Antibody Fv variants against a Vibrio helix-turn-helix domain protein

An aspartate in a loop of the target, a helix-turn-helix domain protein from Vibrio, sits where the heavy-chain and light-chain contacts of this antibody Fv meet. Every structure here, and every gain, loss or tie, is computed rather than measured.

Target sequence: MKTNEHEQQSEPLYISDEQIRDLLDISQPTLWRLTKNGGLPESISGMRGKRPYAKFKAWAIERGMMTATQFLRL

Starting design: VH: EVQLVESGGGLVQPGGSLRLSCAASGFNFSSFIMNWVRQAPGKGLEWVGQIYTQDGITTTHYAESVKGRFTISRDDSKNSLYLQMNSLKTEDTAVYYCARSKKLNKSLNYWGQGTTVTVSS VL: DIVMTQTPLSLSVTPGQPASISCKSSQSLVNIFDIILLNWVLQKPGQSPQRLIYEASTRASGVPDRFSGSGSGTDFTLKISRVEAEDVGVYYCMQSLSLITFGQGTKLEIK

Co-folded model of the target and the binder:
């Protein structure tokens, strides 16, 4: 049972700045401001423009910007 | 490709009713705020109202000029947005557009082609 | 109730010359995330409206770089550095901070 769940994991490890901008319909400067002052998870060290997907998902749901159902359709 | 297609426009007498539809495709419809915007002949754009769902709760907002007469609804299983217009006035004569937005930036980022409503005796 | 005031309401421009449209809001359009919720919409003759600029200065996808938006608080400007024939239409500013309100529109014509 656990092996099938892990093998069928559809959740990405990363989400790009471009993907976030598209999902939220925001500019890159706004993305940077949300990172600095809005609690948006930072880029992964050594991976410019890539952020932890799970942290982004949690942040977006907690702030009421997206719902869990919206992430299931990604 | 993203598409929004309005339909249901027509000629109706003052005091009558009409139901507009907006068929959506090419995007995750349930994730968007949906809006109605109208344009009277030779006039500017006027926002009519919006509908969105958050945490299973559906919320609508209306322009004061249509409040109590118009009802916005959506059916996410059919990717469809609706505008029920009651107690129509000649001032409601316009092209009606549907348009989508996101919650954080509420800009109208895509518009349909419009459907024409004429309220005339 | 946020009122949006555009000037001028009509503009006739020689091709290749610059154009500038002003939009003033009755209150600040900055939200709690420091996002400026001022937008520009273009309606070309016989077409539906389309997004031109969002967040006061960010061009929508496919919009030429001769279009630029600026401003903050309550005063905003749309500039076209060199007007082309395809730029003809009506330009609307739009606030999306508190519901949605449009300006009256500015009709751009070629003379």
């Amino acid at each position: 049972m656990k092996t099938n769940e892990h093998e069928q994991q559809s959740e990405p490890l990363y989400i790009s700045d471009e993907q976030i901008r598209d999902l939220l319909d925001i500019s890159q400067p706004t993305l940077w401001r949300l990172t600095k002052n809005g609690g948006l998870p930072e880029s992964i060290s050594g991976m410019r423009g890539k952020r932890p997907y799970a942290k982004f998902k949690a942040w977006a749901i907690e702030r009421g910007m997206m719902t869990a159902t919206q992430f299931l359709r990604l | 490709e993203v598409q929004l297609v309005e339909s249901g426009g027509g000629l109706v007498q003052p005091g009558g009713s009409l139901r507009l539809s907006c068929a959506a495709s090419g995007f995750n419809f349930s994730s968007f705020i949906m809006n109605w915007v109208r344009q009277a002949p030779g006039k500017g754009l006027e926002w009519v109202g919006q509908i969105y769902t958050q945490d299973g709760i559906t919320t609508t907002h209306y322009a004061e000029s249509v409040k109590g007469r118009f009802t916005i609804s959506r059916d996410d299983s059919k990717n469809s947005l609706y505008l029920q217009m009651n107690s129509l006035k000649t001032e409601d004569t316009a092209v009606y557009y549907c348009a989508r937005s996101k919650k954080l930036n509420k800009s109208l980022n895509y518009w349909g082609q419009g459907t024409t409503v004429t309220v005339s005796s | 109730d946020i009122v949006m005031t555009q000037t001028p309401l009509s503009l006739s421009v020689t091709p290749g010359q610059p154009a500038s449209i002003s939009c003033k809001s009755s209150q600040s359009l900055v939200n709690i995330f420091d996002i400026i919720l001022l937008n520009w919409v273009l309606q070309k003759p016989g077409q539906s409206p389309q997004r031109l600029i969002y967040e006061a200065s960010t061009r929508a996808s496919g919009v030429p770089d001769r279009f630029s938006g600026s401003g903050s608080g309550t005063d905003f400007t749309l500039k076209i550095s060199r007007v082309e024939a395809e730029d003809v239409g009506v330009y609307y500013c739009m606030q999306s901070l508190s519901l949605i309100t449009f300006g009256q529109g500015t009709k751009l014509e070629i003379k």

Numbering is sequential along each chain rather than by an antibody scheme. Each candidate is made from and compared with the running best, initially the starting design, and only improvements carry forward.

Predicted binding under heavy-chain N28D and N109T is impaired. In CDR-H1, Asp28 turns a packing contact with target Arg73 into a salt bridge. In CDR-H3, Thr109 only grazes the loop aspartate, target Asp25, to which Asn109 hydrogen-bonds. That loss may outweigh the new charge pair.

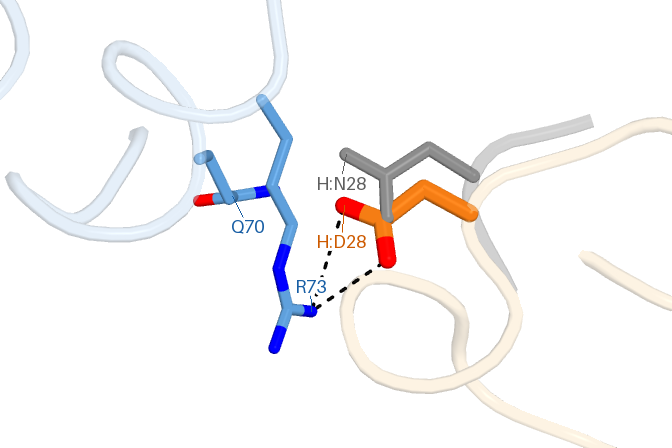
Heavy-chain N28D, with the old side chain gray, the new one orange, and target Gln70 and Arg73 blue. The close-ups each come from a single predicted structure, whose polar contacts are dashed; the description keeps to bonds found in a majority of the models.

Heavy-chain N28H with N105D is computed to be strongly unfavorable for binding. Asn28 rests on target Arg73, and CDR-H3 Asn105 hydrogen-bonds to the backbone of target Asp25. The variant cannot be placed reliably, so repulsion between Asp105 and that aspartate is only an inference.

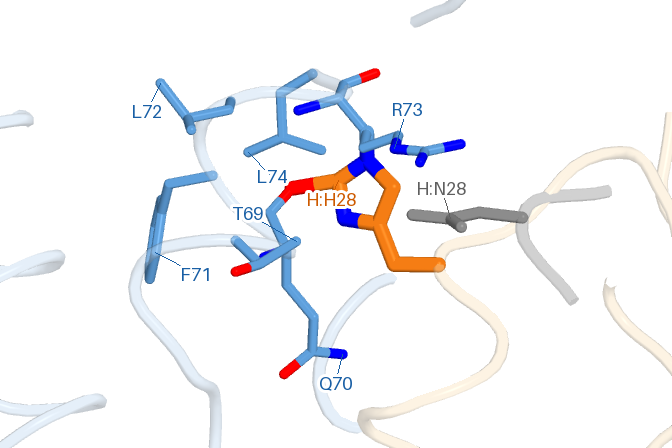
Heavy-chain N28H beside the target stretch from Thr69 to Leu74.

With light-chain I35V and T58I, the Fv is predicted to bind more loosely. CDR-L1 Ile35 lies against target Thr30, which the shorter valine scarcely reaches, while CDR-L2 position 58 touches target Ser27 either way. Heavy-chain Ser30 and Leu104 also lose their contacts with target Arg73 and Leu24, respectively.

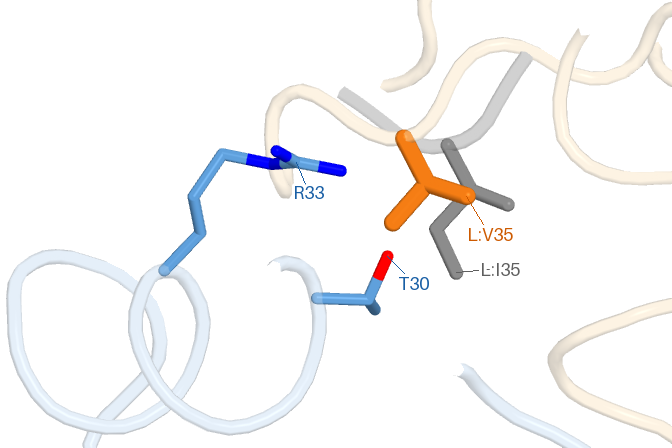
Light-chain I35V with target Thr30 and Arg33.

Modelled binding under heavy-chain D55N and light-chain E55Y is severely impaired. Heavy-chain Asp55, in CDR-H2, only brushes target Thr67, whereas light-chain Glu55, in CDR-L2, hydrogen-bonds to target Ser27, its backbone and Thr30. No dependable complex emerges, but losing the carboxylate that accepts those bonds seems the likelier cause.

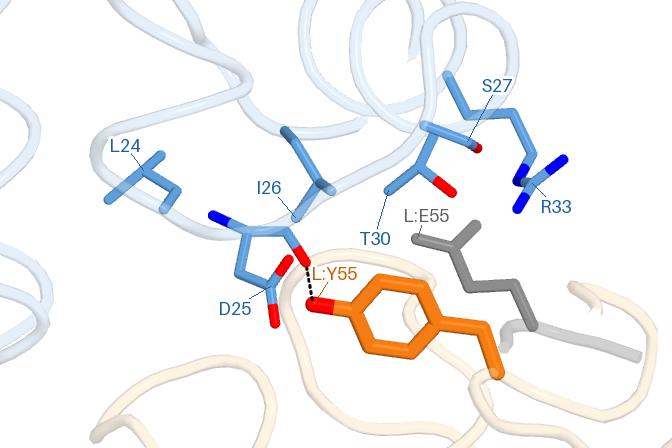
Light-chain E55Y with target residues including Ser27, Thr30 and Arg33.

Heavy-chain S30W with light-chain E55F is highly unfavorable for predicted binding. The edits remove the CDR-H1 hydroxyl that bonds to target Arg73 and the carboxylate that holds target Ser27 and Thr30. Bulky rings are probably poor substitutes at these polar contacts, though their placement is uncertain and their effects cannot be separated.

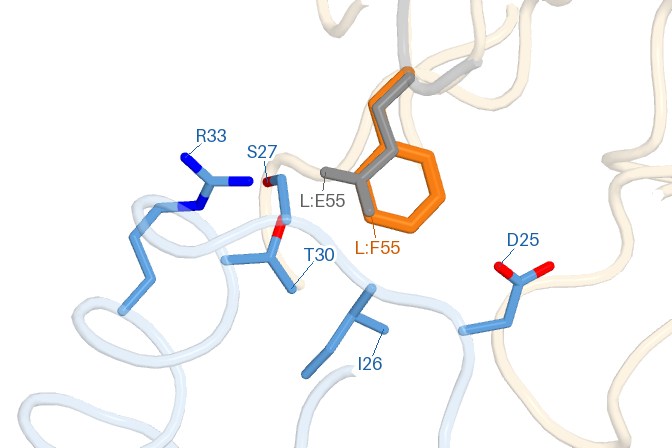
Light-chain E55F, laid onto the earlier design's pose, near target Ser27, Thr30 and Arg33.

With heavy-chain K103V, the Fv is expected to bind much like the running best. Lysine and valine both just skim target Gly64 and Met65, suggesting that this CDR-H3 side chain contributes little here. Neighboring heavy-chain Lys102 loses its hydrogen bond to the backbone of target Leu23 without evident cost. The edit is not kept.

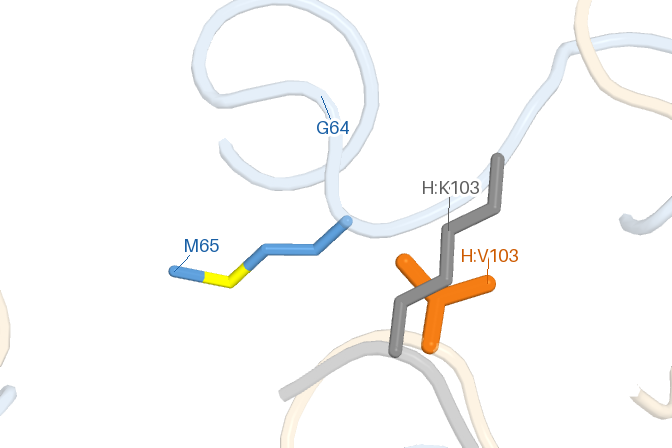
Heavy-chain K103V with target Gly64 and Met65.

Predicted binding under heavy-chain L104N and light-chain T58I is greatly impaired. CDR-H3 Leu104 nestles against target Leu24, Ile26 and Met65, and light-chain Thr58 touches target Ser27. The new contacts are unresolved, but a polar amide would plausibly suit that hydrophobic patch much less well than leucine.

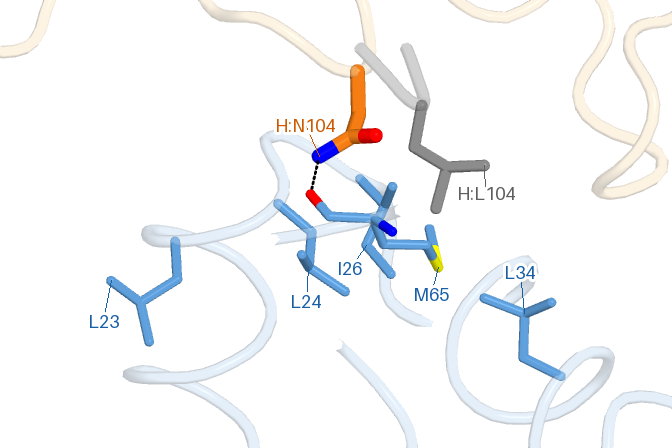
Heavy-chain L104N with target Leu23, Leu24, Ile26, Leu34 and Met65.

Heavy-chain N109Y is computed to be very unfavorable for binding. Asn109 both touches and hydrogen-bonds to target Asp25, which also forms a salt bridge with light-chain Arg51. This edit alone leaves no trustworthy bound arrangement, perhaps because the ring cannot fit where the small amide does.

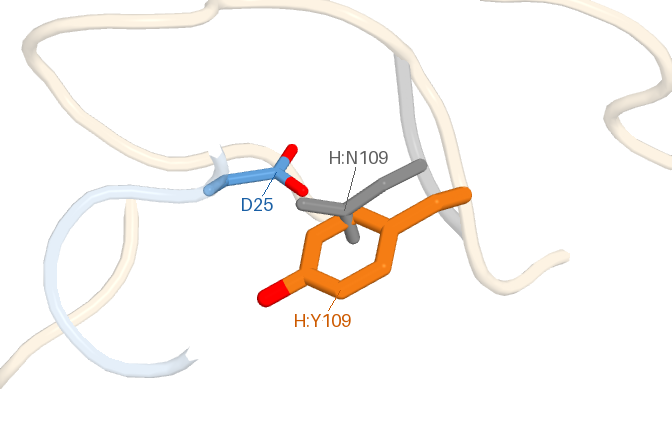
Heavy-chain N109Y with target Asp25.

With heavy-chain N28Q and S31H, the Fv is predicted to bind more tightly. Where Asn28 only leans on target Arg73, the longer Gln28 hydrogen-bonds to its backbone. Ser31 bonds to target Gln70 through its own backbone, whereas His31 bonds to the backbone of Gln70 and still packs against it. Extra reach in CDR-H1 may help at either position, and both edits carry forward.

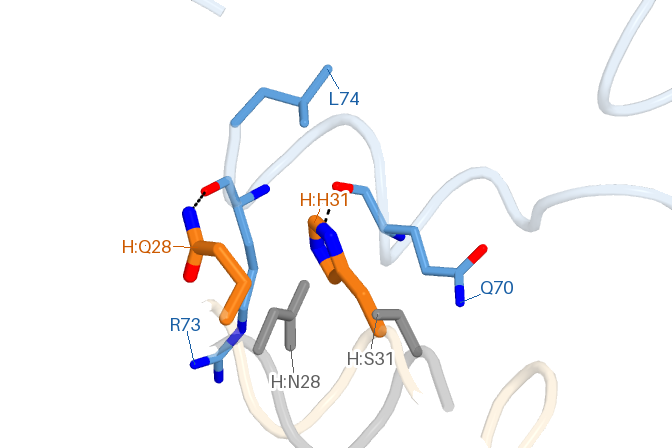
Heavy-chain S31H and N28Q with target Gln70, Arg73 and Leu74.

Modelled binding under heavy-chain K103V and light-chain F33Y is improved. In this running best, Lys103 touches target Gly64 and bonds to its backbone; valine gives that up, and heavy-chain Lys102 stops packing against target Leu23. CDR-L1 Tyr33 covers target Leu34 and Met65 as phenylalanine does, so the contacts do not explain the gain. The earlier tie for K103V points toward the tyrosine, although that was in a different background. Both edits carry forward.

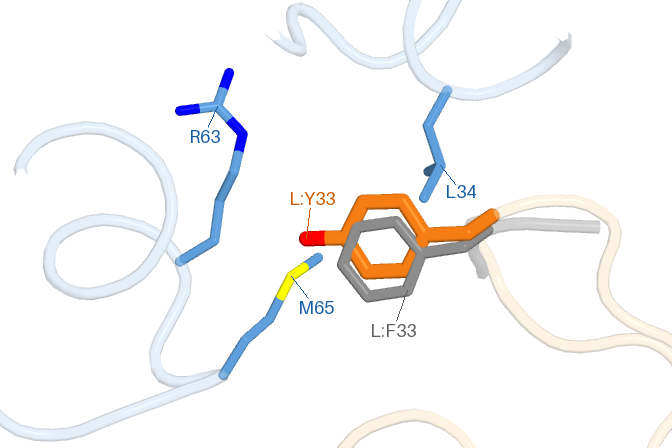
Light-chain F33Y with target Leu34, Arg63 and Met65.

Heavy-chain K102P is strongly unfavorable for predicted binding. CDR-H3 Lys102 hydrogen-bonds to the backbone of target Leu23 and lies along Leu24 and Asp25. Proline, which has no hydrogen-bond donor and constrains the loop, keeps only the Asp25 contact, and heavy-chain Asn109 stops packing there. New bonds to that aspartate from heavy-chain Asn105 and Ser107 evidently do not compensate.

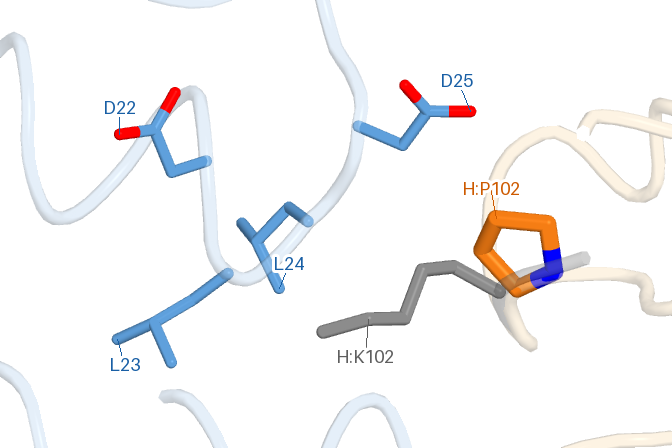
Heavy-chain K102P with target Asp22, Leu23, Leu24 and Asp25.

With heavy-chain N109H and light-chain Y54I, the Fv is expected to bind far more loosely. His109 lacks the asparagine's hold on target Asp25 and finds no stable partner. In the light-chain framework, Tyr54 rests on target Ile26, whereas Ile54 merely grazes Asp25. Other contacts shift too, and either edit could be loosening the grip on this target loop.

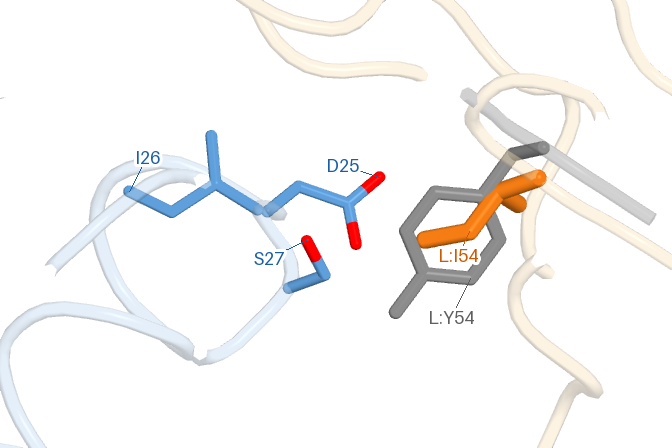
Light-chain Y54I with target Asp25, Ile26 and Ser27.

Computed binding under heavy-chain D55L and light-chain I35H is severely impaired. In the running best, Asp55 sits against target Thr67 and Ile35 against target Thr30. Histidine may be too polar or poorly shaped for the isoleucine's place, but the variant's structure is too uncertain to assign blame.

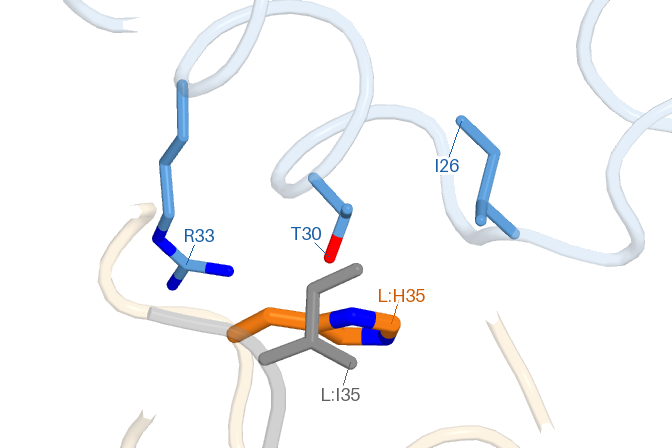
Light-chain I35H with target Ile26, Thr30 and Arg33.

Heavy-chain N105I is favorable for predicted binding and carries forward. Isoleucine stays against target Asp25 but gives up the asparagine's hydrogen bond to its backbone. Packing also lapses between heavy-chain Leu104 and target Leu24, and between light-chain Glu55 and target Ser27. The contacts do not account for the gain; one possibility is that a beta-branched side chain steadies CDR-H3.

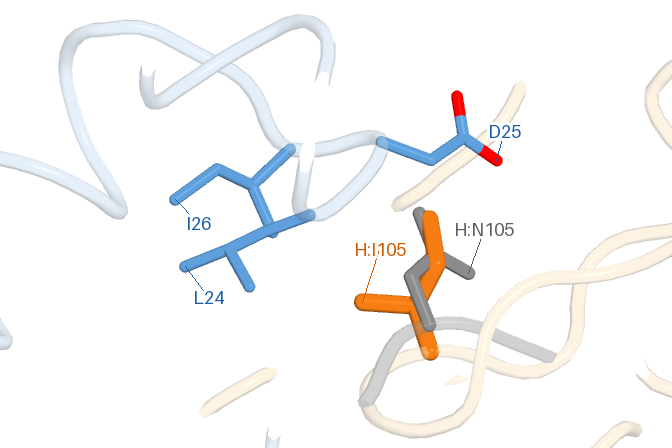
Heavy-chain N105I with target Leu24, Asp25 and Ile26.

With heavy-chain K102I, the Fv is predicted to bind much more loosely. Like proline, isoleucine touches target Asp25 but loses Leu24 and the bond to the Leu23 backbone. Heavy-chain His31 and Tyr52 also lose their hydrogen bonds to target Gln70. Together, the two replacements suggest that position 102 needs lysine's length and terminal amine.

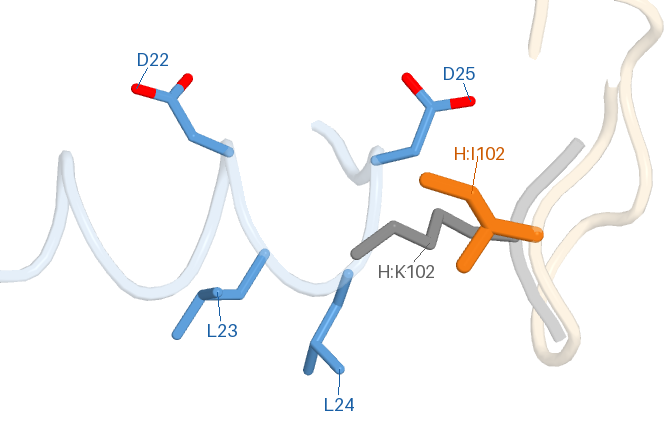
Heavy-chain K102I with target Asp22, Leu23, Leu24 and Asp25.

Modelled binding under heavy-chain I105T is roughly preserved. Threonine trades packing on target Asp25 for a hydrogen bond to its backbone, and light-chain Glu55 settles back against target Ser27. Asparagine makes that bond too, so the branching shared by threonine and isoleucine may matter more than polarity. Ile105 stays.

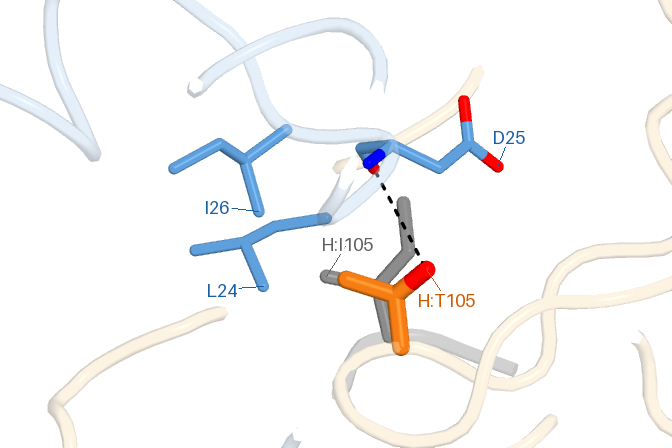
Heavy-chain I105T with target Leu24, Asp25 and Ile26.

Heavy-chain V103F is computed to be unfavorable for binding. Valine skims target Gly64 and Met65, and the larger ring does no more than brush target Met65 and Gln70. Heavy-chain Gln28 loses its bond to target Arg73 and heavy-chain Tyr52 its bond to target Gln70, while heavy-chain His31 bonds to Gln70 differently. Although heavy-chain Gln54 gains a bond to the backbone of target Gly64, the added bulk appears to unsettle this side of the interface.

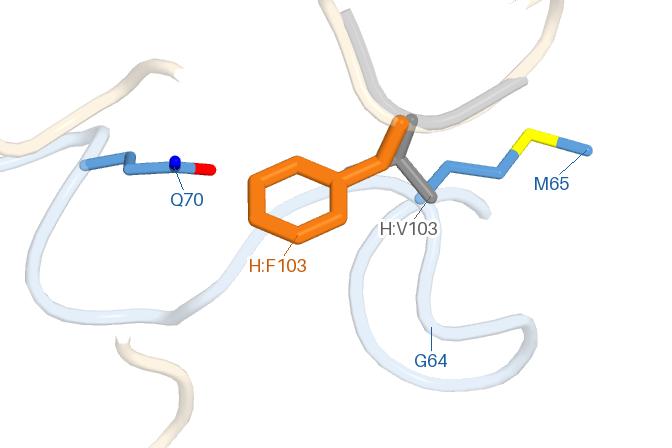
Heavy-chain V103F with target Gly64, Met65 and Gln70.

The overall best carries heavy-chain N28Q, S31H, K103V and N105I with light-chain F33Y. Its predicted binding is far better than that of the starting design, and its interface is modelled with confidence.

Final design: VH: EVQLVESGGGLVQPGGSLRLSCAASGFQFSHFIMNWVRQAPGKGLEWVGQIYTQDGITTTHYAESVKGRFTISRDDSKNSLYLQMNSLKTEDTAVYYCARSKVLIKSLNYWGQGTTVTVSS VL: DIVMTQTPLSLSVTPGQPASISCKSSQSLVNIYDIILLNWVLQKPGQSPQRLIYEASTRASGVPDRFSGSGSGTDFTLKISRVEAEDVGVYYCMQSLSLITFGQGTKLEIK

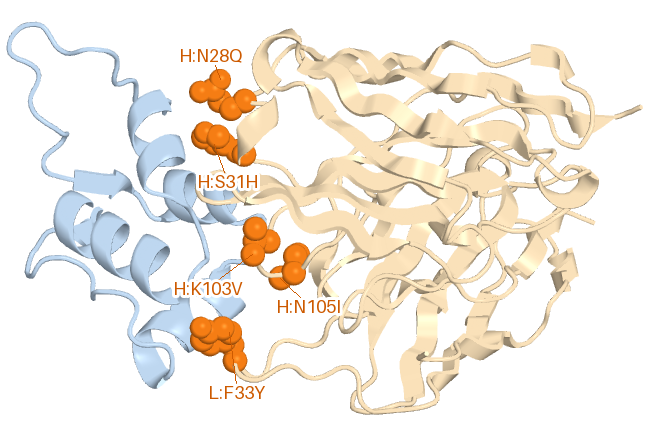
The whole final complex, with the target pale blue, the binder pale orange and side chains that differ from the start as orange spheres.

The predictions favor a binder that surrounds target Asp25 and its neighbors. That means a long hydrogen-bond donor at heavy-chain Lys102, a small amide at heavy-chain Asn109, and a beta-branched isoleucine or threonine at heavy-chain 105, alongside the salt bridge from light-chain Arg51, which no candidate varies.

On the less direct evidence of paired edits, they favor the carboxylate of light-chain Glu55 facing target Ser27 and Thr30. Aliphatic side chains at heavy-chain Leu104 and light-chain Ile35, with rings at light-chain Tyr33 and Tyr54, cover target Ile26, Thr30, Leu34 and Met65. Longer polar residues, heavy-chain Gln28 and His31, reach the target backbone at Arg73 and Gln70.

The predictions argue against proline or isoleucine at heavy-chain 102, phenylalanine at heavy-chain 103 and tyrosine at heavy-chain 109. More tentatively, they disfavor an acid beside target Asp25, an aromatic ring in place of light-chain Glu55, and smaller or more polar side chains at the hydrophobic contacts.